# Reading a minibinder interface on a RelE/StbE toxin

The target is a Streptococcus addiction module toxin of the RelE/StbE family: MDYKVRFTEQARQDLDDIFIYYSTEFSENIAKKVITRLQQTSNLLMFSPEGGINFDHKIGYSLYQGNSLRMIVSKQYLLFYLIHEKEVHILRIINSRTDYLNQLDHLFQHIQD

The starting design is a helical minibinder of 76 residues: SEDELRRLHRAYNRLLDLIEDKYEAEVRRNGEDSPRAKELEALADRLVAEFEQALRDGDYDAAAEIARRYEELVRQ

Structure prediction before any mutation:
């Protein structure tokens, strides 16, 4: 196991928000499965964090000076992360069906890697 | 090598998405206790375990073969 995957406080809140949404709109069992799937996707980053999409290249500029923001996809969700030494910091988990590209400064404001 | 890993991540995630879609359809039709729903859950568990182990080992050829094998199993 080469990398330790860490969720920021905001990413944990994003997970909580997703859980609440699915448990309210469907059921607790469905919400648990959704969270499990997101965790399965993030587990790939323990072994192959360079396999994620380079988001800085996708948008044409850097949100974090000196470190490329990367993402991996699980259905409609985007898990955004930074690689720092032997750690992977998951910063946000964002629904791709939202207007997130017009909200990048807001979504990543105040998040420390 | 980043392109190779990206292709492996994409294949893995597509397979899990496909298994989830089949699971949801099966549960909607026959309930969570359906033998086929349980088989689909077990299939997903095995895919996760085998694929992650191959990546942990740095064996990308094995990861690709695992993805191909599970694609066949899921499409049956």
């Amino acid at each position: 196991m080469d990398y330790k995957v860490r969720f920021t406080e905001q990413a944990r809140q994003d997970l909580d928000d997703i859980f609440i949404y699915y448990s309210t709109e469907f059921s607790e069992n469905i919400a648990k499965k959704v969270i499990t799937r997101l965790q399965q996707t993030s587990n790939l980053l323990m072994f192959s964090p360079e396999g994620g999409i380079n988001f800085d290249h996708k948008i044409g500029y850097s949100l974090y000076q000196g470190n490329s923001l990367r993402m991996i996809v699980s259905k409609q969700y985007l898990l955004f992360y930074l690689i720092h030494e032997k750690e992977v910091h998951i910063l946000r988990i964002i629904n791709s069906r939202t207007d997130y590209l017009n909200q990048l400064d807001h979504l990543f404001q105040h998040i420390q890697d | 090598s980043e392109d190779e890993l990206r292709r492996l991540h994409r294949a893995y995630n597509r397979l899990l998405d496909l298994i989830e879609d089949k699971y949801e359809a099966e549960v909607r039709r026959n309930g969570e206790d359906s033998p086929r729903a349980k088989e689909l859950e077990a299939l997903a568990d095995r895919l996760v375990a085998e694929f992650e182990q191959a990546l942990r080992d740095g064996d990308y050829d094995a990861a690709a073969e695992i993805a191909r094998r599970y694609e066949e199993l899921v499409r049956q």

Binder helix 1 runs from target E50 and R70, past G51, to the basic pair R37 and K75. Binder helix 2 covers the target's hydrophobic L44 and F47. All structures and binding outcomes here are computed, and none has been measured. Each variant is built on the best design so far, the baseline, and its swaps are carried forward only if it improves on that design.

## 1. R to N at position 6

Binder R6 only grazes target G51, G52 and I53. The predicted effect of the swap on binding is neutral, so the baseline stands. The asparagine hydrogen-bonds to the backbone of target G51, a bond that may do little more than replace one to water.

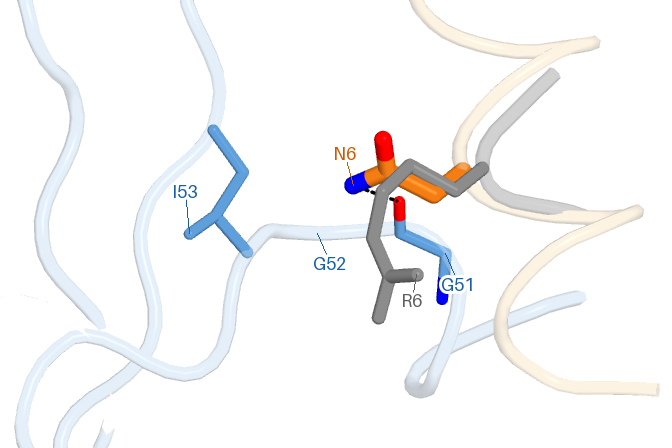
R to N at position 6, with the old side chain gray, the new one orange, and target G51, G52 and I53 blue. Here and below, any dashes link polar atoms that lie close in one sampled model; only those that persist from model to model count as bonds in the text.

## 2. E to K at position 20

Binder E20 lies against target R37 and forms salt bridges with both R37 and K75. Predicted affinity is far lower than the baseline's. The variant cannot be placed reliably on the target, but repulsion between lysine and the basic pair is a likely cause.

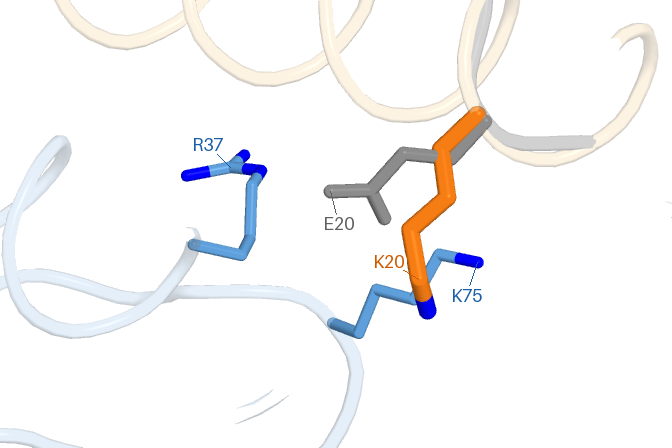
E to K at position 20, laid onto the baseline's pose beside target R37 and K75.

## 3. D to T at position 17

Binder D17 forms a salt bridge with target R37 and touches K75. The swap is predicted to enhance affinity greatly, and this variant becomes the baseline. Threonine keeps the K75 contact but gives up the bridge. The pose shifts, and binder N13 now touches target V73 and hydrogen-bonds to the K75 backbone. The gain may come from this reseating of the helix.

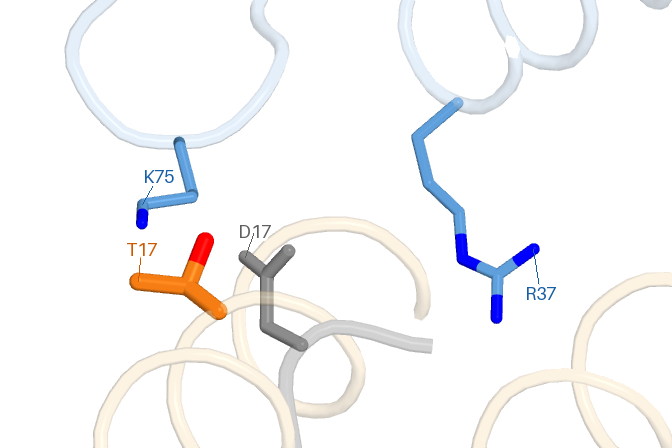
D to T at position 17, with target R37 and K75.

## 4. R to V at position 6, E to F at position 32

Binder R6 grazes target G51 and I53, while binder E32, in a loop, hydrogen-bonds to target S27 and N29 and touches I30. The variant is predicted to bind much more loosely. Valine rests on target I53, and phenylalanine keeps only I30. Losing the loop's hydrogen bonds is a plausible cost, though neither swap is tested alone.

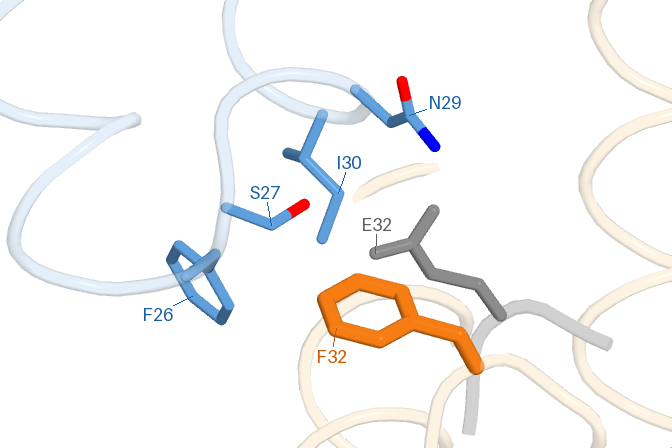
E to F at position 32, with target F26, S27, N29 and I30.

## 5. E to K at position 2

Binder E2, at the start of helix 1, touches target E50 and forms a salt bridge with R70. The predicted advantage goes to the baseline, by a wide margin. Lysine places a positive charge near target R70, probably turning attraction into repulsion.

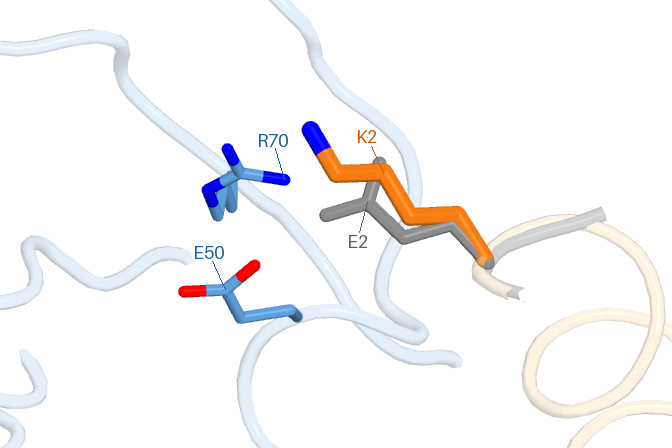
E to K at position 2, with target E50 and R70.

## 6. V to W at position 27

Binder V27, late in helix 1, sits against target F26 and I30. The computed effect is a reduction in binding. Tryptophan touches the same pair, but binder R28 loses a salt bridge to target E25, and binder E32 a hydrogen bond to target S27. The bulky ring may disturb its neighbors.

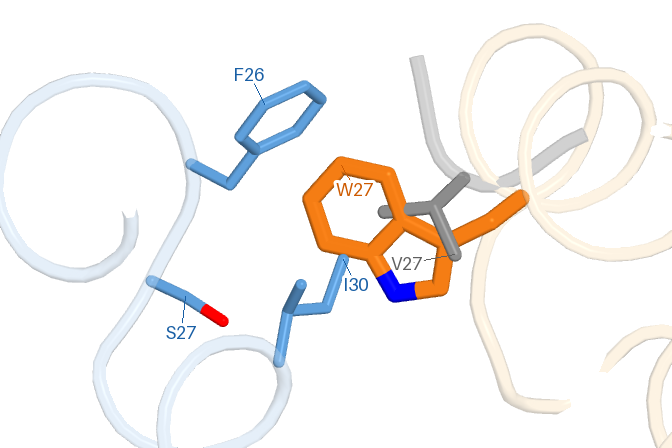
V to W at position 27, with target F26, S27 and I30.

## 7. R to N at position 6, N to D at position 13

Binder R6 skims target G51 and I53, while binder N13 touches target V73 and hydrogen-bonds to the K75 backbone. Predicted affinity is higher, and both swaps join the baseline.

Binder N6 bonds to the target's G51 backbone and touches I53. The aspartate keeps its predecessor's contacts, adds target S74, and engages R37 through a salt bridge and a hydrogen bond from its own backbone. Binder T17 now bonds to that arginine too. Since N6 alone is neutral on the starting design, D13 is the likelier contributor, although the two may cooperate.

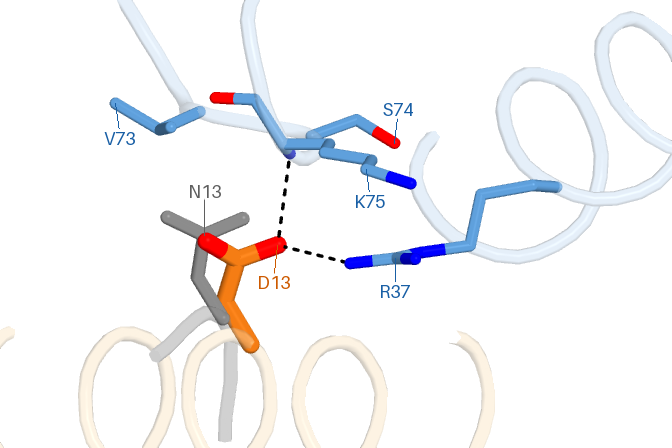
N to D at position 13, with target R37, V73, S74 and K75.

## 8. F to Y at position 51

Binder F51, in helix 2, rests on target L44. The swap is modelled as affinity-neutral. Tyrosine keeps that contact, suggesting that either ring serves and the hydroxyl adds little.

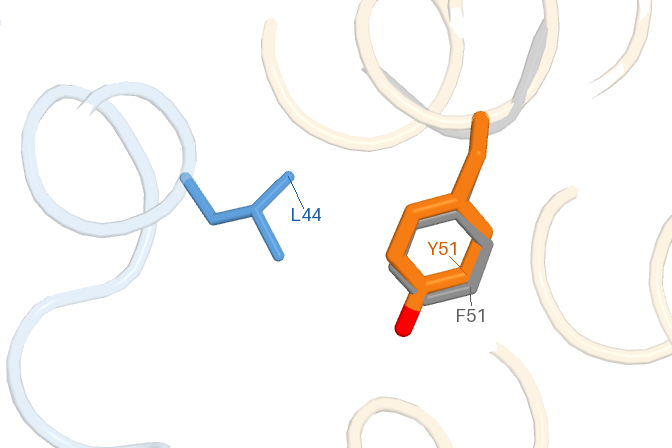
F to Y at position 51, with target L44.

## 9. E to Q at position 52

Binder E52, also in helix 2, lies against target L44. The variant is expected to bind much like the baseline. Glutamine touches target F47 instead, and this hydrophobic patch apparently has no need of the charge.

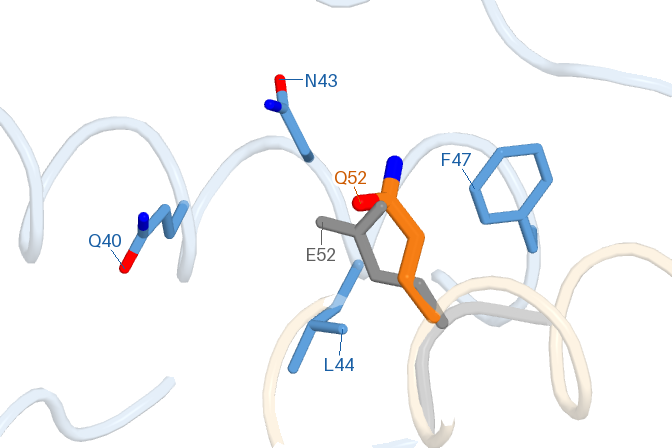
E to Q at position 52, with target Q40, N43, L44 and F47.

## 10. R to E at position 7

Binder R7, in helix 1, makes no lasting contact with the target. The binding prediction is a tie. Glutamate makes none either, which probably explains why reversing the charge matters so little here.

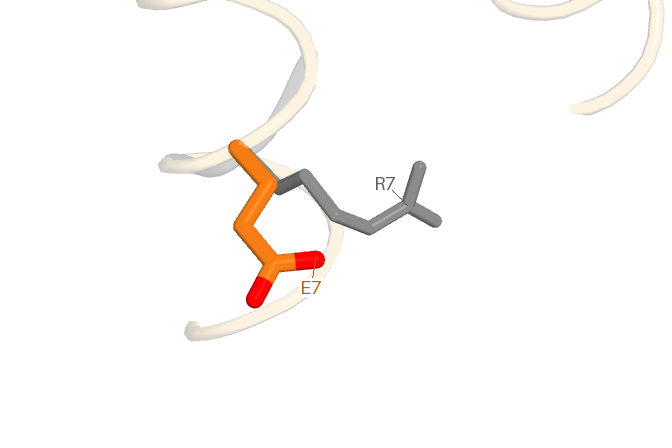
R to E at position 7, with no target residue near enough to draw.

## 11. E to D at position 2, E to H at position 20

Binder E2 bridges to target R70, and binder E20 to target R37 and K75. The predicted effect is a large reduction in binding. In a shifted pose, the shorter aspartate finds no stable partner, while histidine touches target V73 and K75 and bonds to the K75 backbone. Both positions lose their salt bridges, so either swap could be responsible.

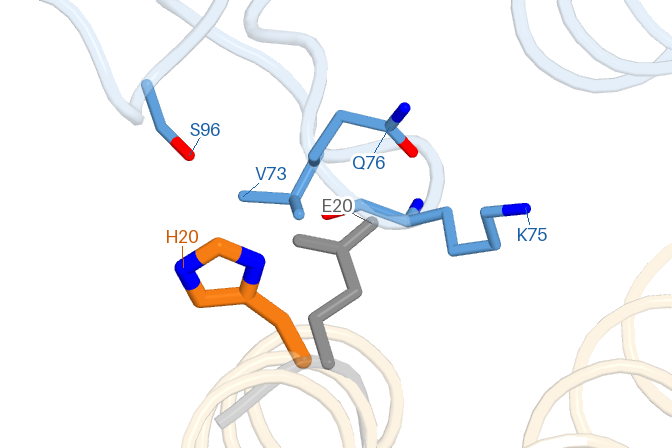
E to H at position 20, with the old binder laid onto the new pose near target V73, K75, Q76 and S96.

## 12. E to L at position 24, E to G at position 52

Binder E24, in helix 1, scarcely reaches target K75, and binder E52 touches target L44. Computed affinity is similar to the baseline's. Leucine meets target F26, while glycine only brushes L44 and F47. Binder D13 loses its bonds to target R37, but binder Y23 and R28 gain polar contacts with target K33 and E25, respectively. Gains and losses may cancel.

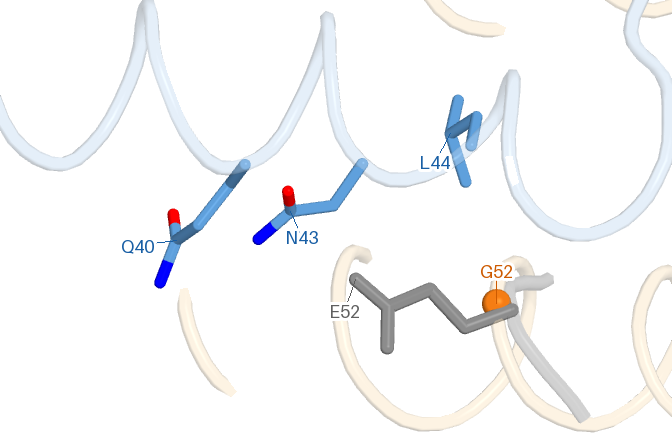
E to G at position 52, with target Q40, N43 and L44.

## 13. D to I at position 13

Binder D13 bonds to target R37 and the K75 backbone, and touches V73 and S74. The swap is predicted to reduce affinity sharply. Isoleucine settles against target T41, L44 and V73 but makes none of those bonds. Hydrophobic contact seems a poor substitute for the polar network.

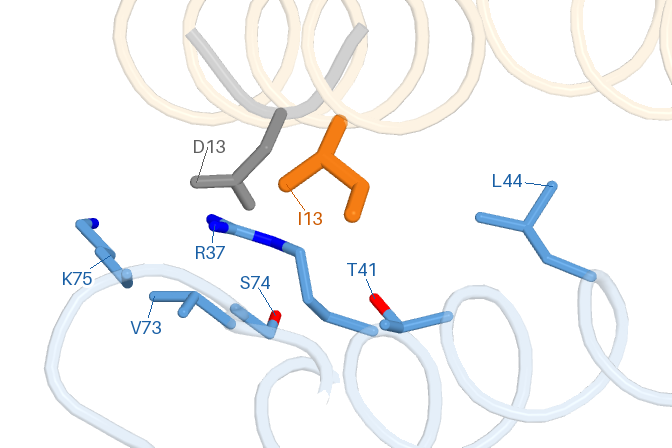
D to I at position 13, with target R37, T41, L44, V73, S74 and K75.

## 14. E to R at position 24

Binder E24 has only a glancing contact with target K75. The variant is predicted to bind more tightly and becomes the baseline. Arginine sits near the like charge of target K75, so its own contacts do not explain the gain. Elsewhere, binder H9 picks up target S48 and binder L55 picks up target F47, which may help.

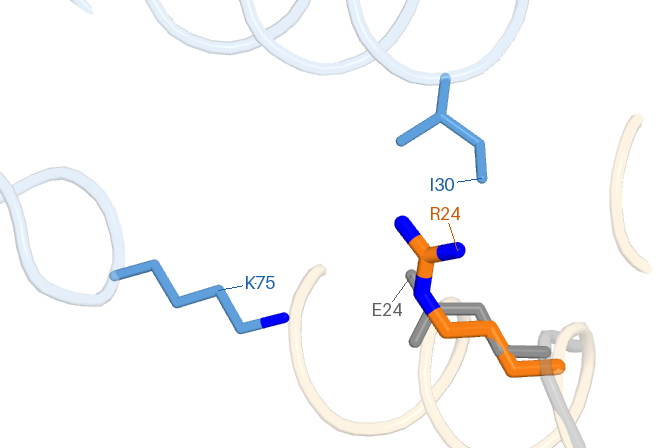
E to R at position 24, with target I30 and K75.

## 15. E to W at position 20

Binder E20 still pairs with target R37 and K75. The prediction gives the baseline a large advantage. Tryptophan lies against target Q76 and R97 instead, and binder D13 also loses its bonds to target R37. As with lysine and histidine here, removing the acid from the basic pair is a likely cost.

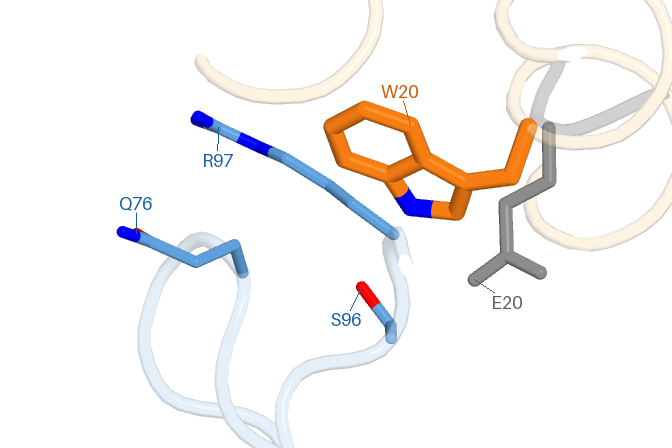
E to W at position 20, with the old binder laid onto the new pose near target Q76, S96 and R97.

## 16. E to S at position 2, T to Y at position 17

Binder E2 touches target E50 and bridges to R70, while binder T17 hydrogen-bonds to target R37. The modelled effect is a steep drop in binding. Serine hardly reaches target E50 and G51, and tyrosine leans on K75. The pose shifts, and the salt bridges from binder D13 to target R37 and from binder E20 to target K75 break. The lost charge pairs probably matter, but the two swaps cannot be separated.

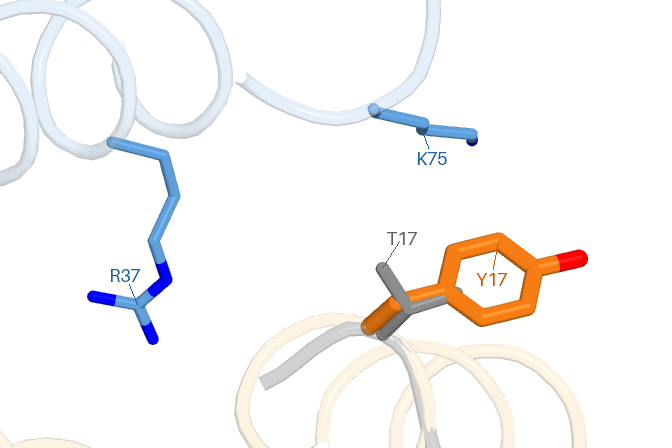
T to Y at position 17, with target R37 and K75.

## 17. A to L at position 62

Binder A62, in helix 3, has no consistent partner on the target. Predicted affinity is similar, and the baseline stands. Leucine has no such partner either, so this position likely lies outside the interface.

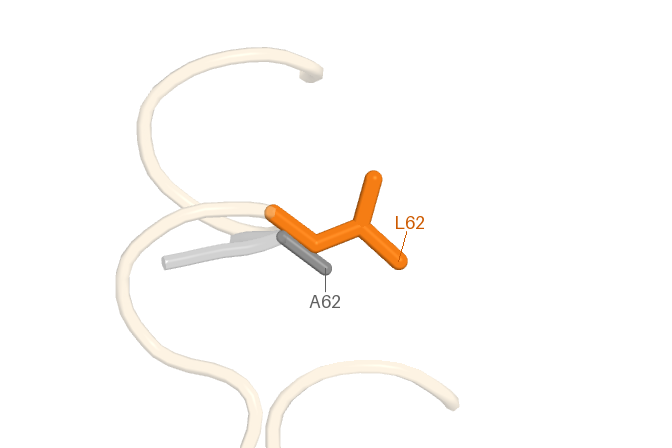
A to L at position 62, with no target residue near enough to draw.

## What this target wants from a binder

The best design carries R to N at position 6, N to D at position 13, D to T at position 17 and E to R at position 24. It is predicted to bind far better than the start, and its interface is modelled with confidence.

Its sequence is: SEDELNRLHRAYDRLLTLIEDKYRAEVRRNGEDSPRAKELEALADRLVAEFEQALRDGDYDAAAEIARRYEELVRQ

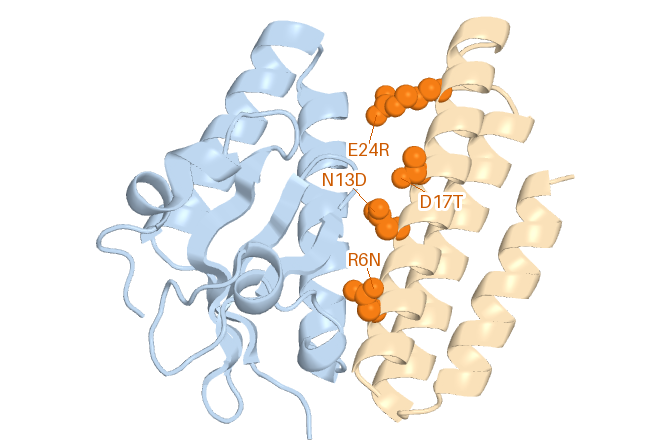
The final complex, with the target pale blue, the binder pale orange and the side chains that differ from the start as orange spheres.

The predictions favor acids along helix 1 facing the target's basic residues: glutamate at binder position 2 for target R70, aspartate at 13 for R37, and glutamate at 20 for R37 and K75. More acid is not always better, since small, neutral threonine is preferred to aspartate at 17, and arginine to glutamate at 24, the latter for unclear reasons.

Around these, binder N6 bonds to the target's G51 backbone, binder H9 to target S48, and binder E41 to target K33. Binder Y12, F51 and L55 supply aromatic and aliphatic cover for the target's L44 and F47 patch. Of those three, only position 51 is varied, and it accepts tyrosine as well. Binder positions 7, 52 and 62 tolerate the swaps tried.

The predictions argue against lysine at binder position 2 or 20, isoleucine at 13, and tryptophan at 20 or 27. Less firmly, because the evidence comes from paired swaps, they also disfavor a shorter side chain at 2, tyrosine at 17, histidine at 20, and giving up the hydrogen-bonding glutamate at 32.